Substitutions in a minibinder against a GIY-YIG domain-containing protein

The target is a bacterial GIY-YIG domain-containing protein, with this sequence: MKKGRKREWAVYILRCGDGSLYTGIAKDVAARVERHRRGKGAAYTRTHLPVRLVYQEPRRTRSSALIREAQIKRMSRSSKKKMICGRYAGIDKIQN

The starting minibinder has this sequence: ESMEEEAAKLLKKGRKFFLGVAKDVMKTIAEQRKKGELSEEEVKEVMKGLRKILRSMLAAEAAQ

The two are predicted to dock like this:
């Protein structure tokens, strides 16, 4: 078994079909995103498919994840986009 | 705009913004407690964390 799987919680953001942003938390973000893609996630994402993962950050505890989720949900759209672009662009550059 | 003006705006947004965050977290906790998805210990941990952050923000504002 290779190290690389995190036991920690994560806060994530999905970009929805209409361009809106959805925020949630999970321990297994990939599995949670797949549930959203299949229409088995939240009511909001079911009516705004397709969805794409655009951001995630790890959190050590459920408490920290819940607090961070609420913080992100209250951010302006422009602040969220800046946060997403900085993270995403850095990740893409490393891959390419 | 001066750096002091930006800092003052952030401080004001910080408290009001965080109070809204705390309100939303408490609502989520209440819902999850109703469903049995959250233990009393976990609720205490979240509330302690919120209280600590709020006290830090209020202390920082008083020092300014």
């Amino acid at each position: 078994m290779k190290k690389g799987r995190k036991r920690e919680w994560a806060v994530y953001i999905l970009r929805c079909g209409d361009g809106s942003l959805y925020t949630g938390i999970a321990k297994d973000v990939a599995a949670r995103v797949e549930r959203h893609r299949r229409g088995k996630g939240a009511a909001y994402t079911r009516t705004h498919l397709p969805v794409r993962l655009v951001y995630q950050e790890p959190r050590r505890t459920r408490s920290s994840a819940l607090i961070r989720e609420a913080q992100i949900k209250r951010m302006s759209r422009s602040s969220k986009k800046k946060m997403i672009c900085g993270r995403y662009a850095g990740i893409d550059k490393i891959q390419n | 705009e001066s750096m002091e003006e930006e800092a003052a705006k952030l401080l004001k947004k910080g408290r009001k913004f965080f109070l809204g965050v705390a309100k939303d977290v408490m609502k989520t906790i209440a819902e999850q407690r109703k469903k049995g998805e959250l233990s009393e210990e976990e609720v205490k941990e979240v509330m302690k964390g919120l209280r600590k952050i709020l006290r830090s923000m209020l202390a920082a504002e008083a020092a300014q």

Every structure and binding outcome described here is a computer prediction, with no measurement behind it.

What does V21->Q do in the binder's first helix, where valine rests against target A70 and Q71? The variant ranks worse than the starting design and cannot be placed reliably on the target. A longer, polar side chain probably fits poorly against the small, nonpolar A70.

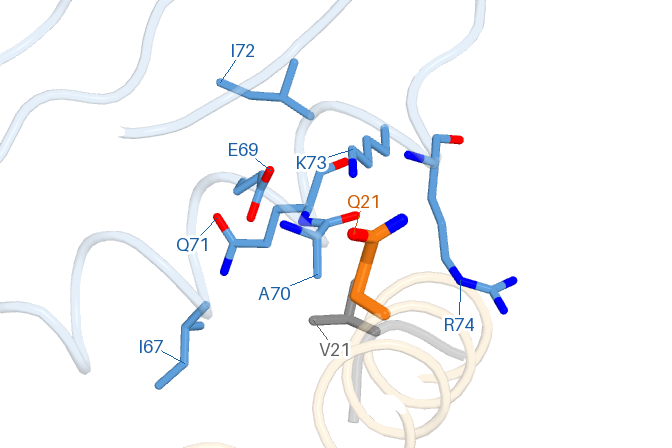
V21->Q overlaid on the earlier pose near target A70 and Q71, with the old side chain gray, the new one orange and the target blue. These views use one predicted model apiece and draw its polar contacts as dashes; the description keeps to bonds found in a majority of the models.

How about K52->N, at a second-helix lysine with no lasting target contact? Predicted binding is essentially unchanged, so the starting design remains the current lead. Binder E45 gains a contact with target S63, but the asparagine itself stays off the interface, which likely explains the indifference.

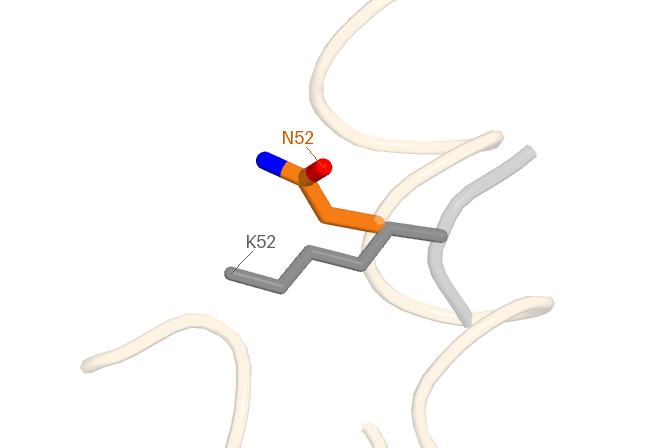
K52->N, with no target residue near enough to show.

What happens with F17->I, D24->S and Q32->I together? F17 lies against target Q71 and R74, D24 forms a salt bridge with R74, and Q32 hydrogen-bonds to target R62. Computed binding goes down, and no dependable pose emerges. Disturbing the partners of both arginines may be the cause, though no single substitution can be blamed.

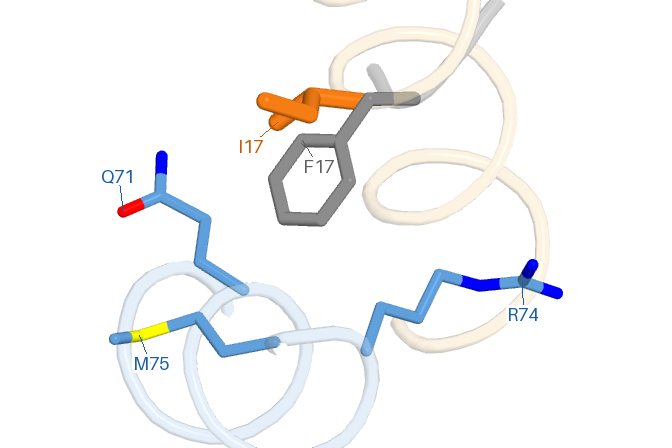
F17->I overlaid on the earlier pose, beside target Q71, R74 and M75.

What if Q32->G is combined with V46->Y and L50->S? Q32 bonds to target R62, while V46 and L50, on the second helix, touch target S63 and I67 respectively. This variant scores below the current lead, and its placement is uncertain. Tyrosine may crowd S63, serine offers I67 little nonpolar surface, and glycine tends to loosen a helix.

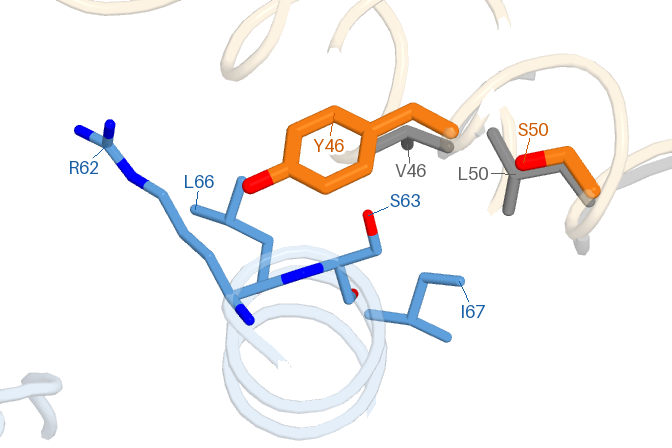
V46->Y and L50->S overlaid on the earlier pose, near target R62, S63, L66 and I67.

And V46->T alone, at the valine that sits against target S63? Predicted binding is greatly improved, and this becomes the current lead. T46 hydrogen-bonds to S63, with backbone involvement too, and nestles against both S63 and target I67. Threonine has nearly valine's shape with a hydroxyl in place of a methyl, so it plausibly keeps the fit while giving the serine a polar partner.

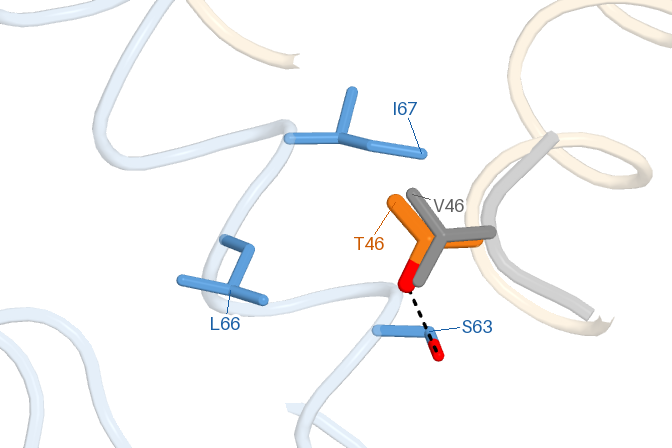
V46->T beside target S63, L66 and I67.

With T46 in place, what comes of E42->R, E45->T and G49->K? E42 makes a salt bridge to target R62 and a backbone hydrogen bond with target S63, E45 leans on S63, and G49 grazes target I67. The variant ranks far worse, with no convincing bound arrangement. All three substitutions make this stretch more positive, which probably sits badly beside R62.

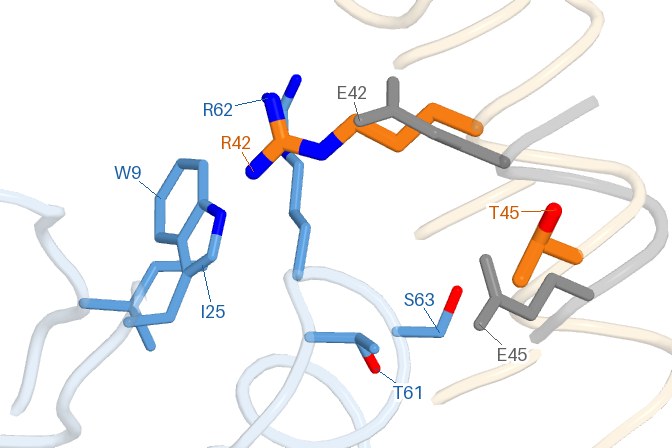
E42->R and E45->T overlaid on the earlier pose, near target T61, R62 and S63.

How does the design respond to V21->Y, D24->N and E42->T? V21 contacts target A70 and Q71, and the two acids pair with target R74 and R62 respectively. Computed binding goes down sharply, leaving no trustworthy pose. Neutral side chains cannot form those salt bridges, and tyrosine may be too bulky for the valine's spot.

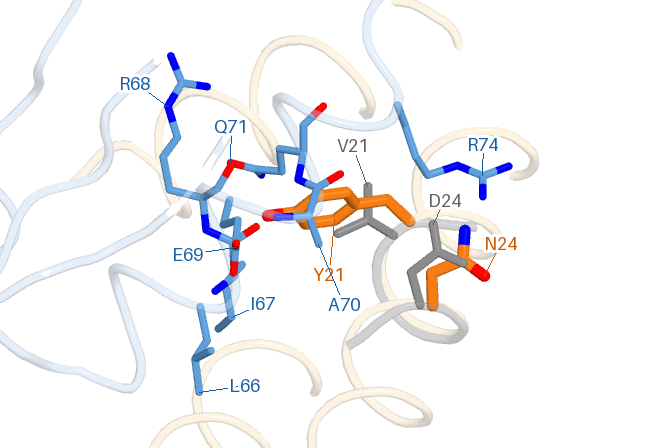
V21->Y and D24->N overlaid on the earlier pose, near target A70, Q71 and R74.

What about G20->K, Q32->M and E42->D? In the current lead, G20 brushes target R74, Q32 and E42 both engage target R62, and E42 also bonds to target S63. The result is a poorer predicted binder. K20 presses against R74, bringing positive charges together, and M32 only skims target R62 and L66. D42 keeps the salt bridge but lacks the backbone bond with S63. Repulsion and the lost hydrogen bonds could each contribute.

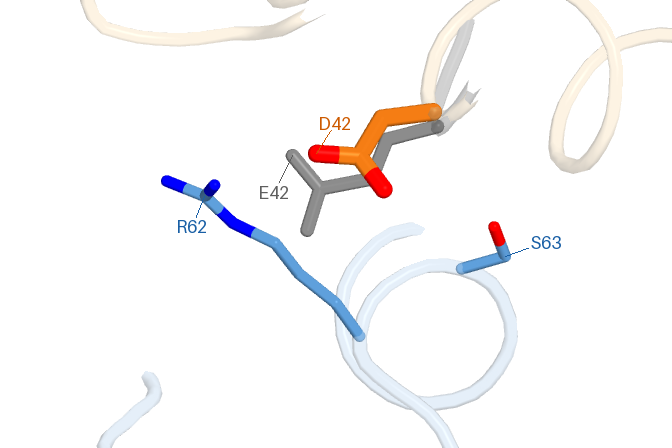
E42->D beside target R62 and S63.

Where do F17->A, E45->W and L50->F take the design? F17 covers target Q71 and R74, E45 meets target S63, and L50 meets target I67. Predicted binding is greatly reduced, and the binder has no clear position on the target. Alanine gives up a broad contact surface, while the new rings may overcrowd the second helix's side of the interface.

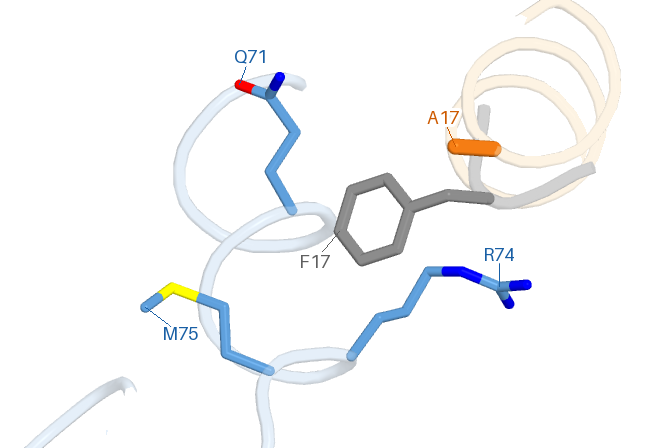
F17->A near target Q71, R74 and M75.

What follows from D24->E, E45->Y and L50->S, whose original residues contact target R74, S63 and I67 respectively? The variant scores far below the current lead, and the binder shifts. E24 now touches target A70 and pairs with target K73, Y45 hardly reaches S63, and S50 makes a backbone hydrogen bond with S63. Binder V25, T28 and I29 settle onto target L66, but binder E37 and E42 lose their bonds to target R62, and T46 loses a hydrogen bond to S63. The new packing apparently cannot repay those losses.

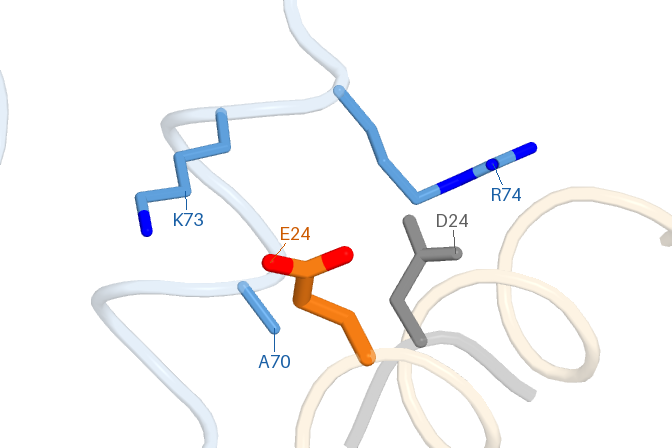
D24->E with target A70, K73 and R74.

How do L38->R and T46->I fare? L38, in the binder's loop, lies against target R62 and L66, while T46 bonds to target S63. This is a much poorer predicted binder, without a reliable pose. Isoleucine lacks the hydroxyl that seems to suit S63, and the new arginine may repel R62.

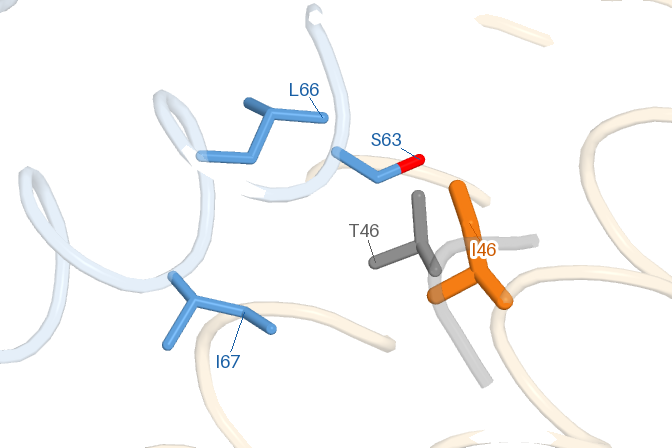
T46->I near target S63, L66 and I67.

What is the effect of V21->I, G49->I and I53->V? V21 sits on target A70 and Q71, and the other two lightly touch target I67. The variant ranks worse. I21 extends its reach to target R74 and I49 lies against I67, while V53 has no lasting contact and binder F17 loses R74. That loss may offset the added packing, but the contacts give no clear explanation.

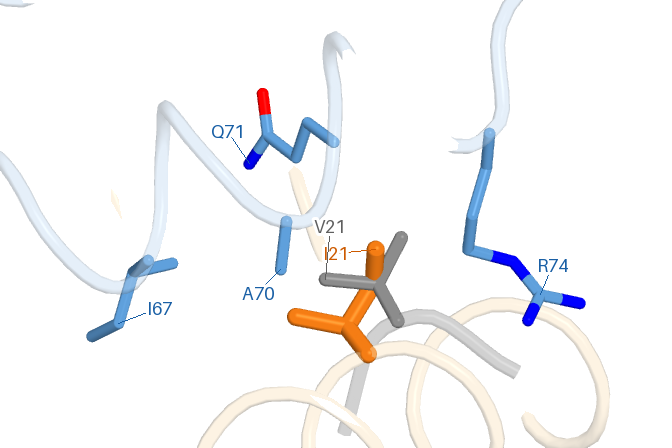
V21->I among target I67, A70, Q71 and R74.

What changes with D24->S and V25->I, at the aspartate paired with target R74 and the valine resting on target I67? Computed binding goes down steeply. S24 only grazes target A70 and R74, and I25 contacts I67 and A70, while binder L50 loses I67. The missing salt bridge is a likely cause, though the larger isoleucine could also disturb the packing.

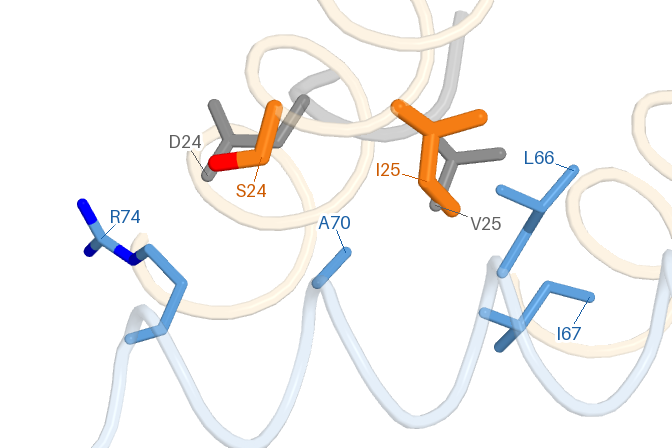
V25->I and D24->S with target L66, I67, A70 and R74.

What do L10->E and T28->V bring to the first helix? L10 has no persistent target contact, and T28 just brushes target L66. The variant scores above the current lead and replaces it. E10 stays off the target and V28 still only brushes L66, but binder F18 now meets target I67 and Q71, as binder F17 leaves Q71. The substituted residues' own contacts do not explain the gain, which may come from a subtle adjustment of the helix.

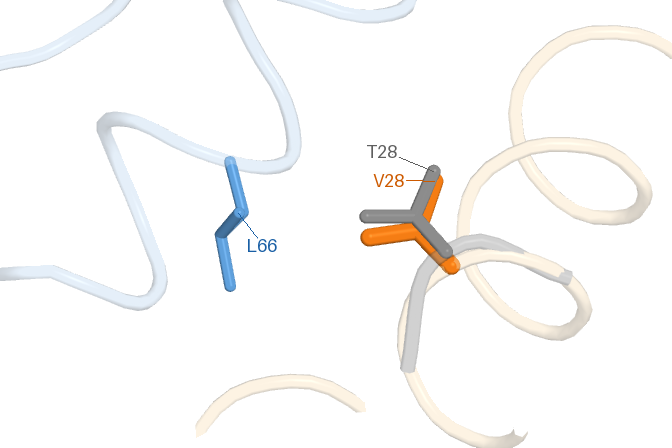
T28->V beside target L66.

On this background, what do E42->D and T46->V do? E42 pairs with target R62, and both residues hydrogen-bond with target S63. The variant ranks far worse and yields no credible pose. Returning to valine removes the hydroxyl associated with the earlier large gain, so it probably accounts for part of the drop, and the shorter acid may add to it.

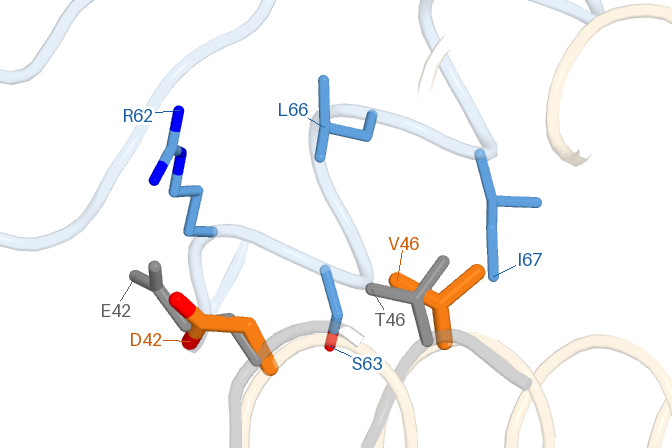
T46->V and E42->D near target R62, S63, L66 and I67.

How does the combination of Q32->L, E45->D and G49->Q compare? Q32 hydrogen-bonds to target R62, while E45 and G49 make only glancing contact with target S63 and I67 respectively. Predicted binding is improved, and all three substitutions are kept. L32 merely skims target R62 and L66, but D45 hydrogen-bonds to S63 and Q49 to target T61. These new bonds to hydroxyl-bearing residues plausibly outweigh the one given up, although the substitutions' separate effects are unknown.

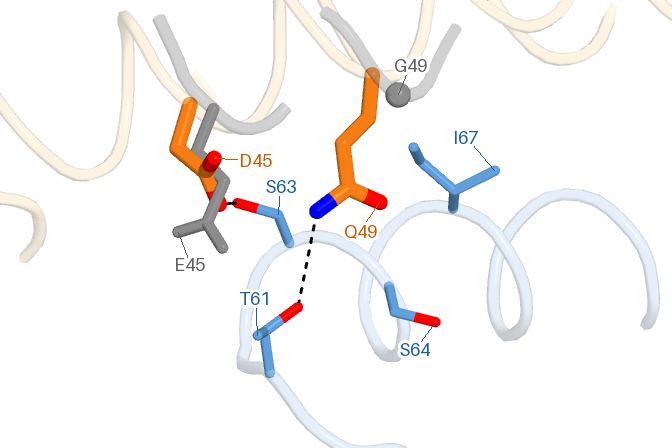
G49->Q and E45->D with target T61, S63, S64 and I67.

That variant is the best design overall, with a confidently modelled interface and predicted binding far above that of the start. It carries L10->E, T28->V, Q32->L, E45->D, V46->T and G49->Q, giving this sequence: ESMEEEAAKELKKGRKFFLGVAKDVMKVIAELRKKGELSEEEVKDTMKQLRKILRSMLAAEAAQ

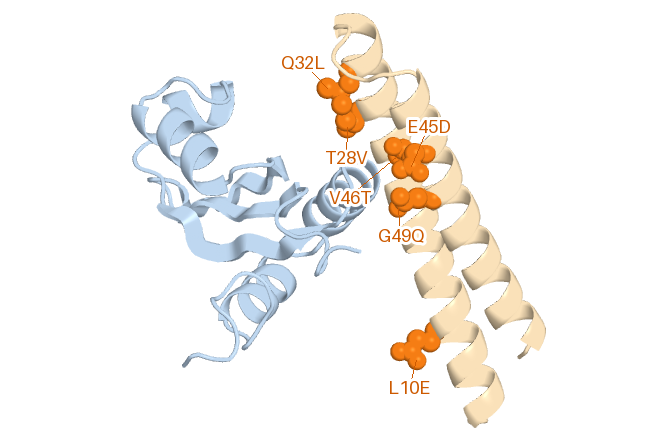
The final complex, with the target pale blue, the binder pale orange and side chains that differ from the start as orange spheres.

For this target, the predictions favor a nonpolar center flanked by acids. Binder F18, V25 and L50 gather around target I67, and a compact V21 fits against target A70 and Q71. On one side, target R74 takes a salt bridge from binder D24, aromatic packing from F17 and a backbone hydrogen bond from G20. On the other, target R62 takes a salt bridge from binder E42, packing from L38 and a backbone hydrogen bond from E37.

Around target S63 and T61, the predictions favor hydrogen-bonding side chains. Threonine at binder position 46 has the clearest support, since it brings a large gain by itself. Binder D45 and Q49 are supported only as a group with L32.

The predictions argue against positive charges near the target's arginines, against neutralizing or resizing binder D24 and E42, and against removing the hydroxyl of T46. They also disfavor glutamine at binder position 21, large rings at 21, 45 or 46, and replacing F17 or L50. Apart from the cases of V21->Q and the T46 hydroxyl, these cautions come from combined substitutions, so they are less certain for any one position.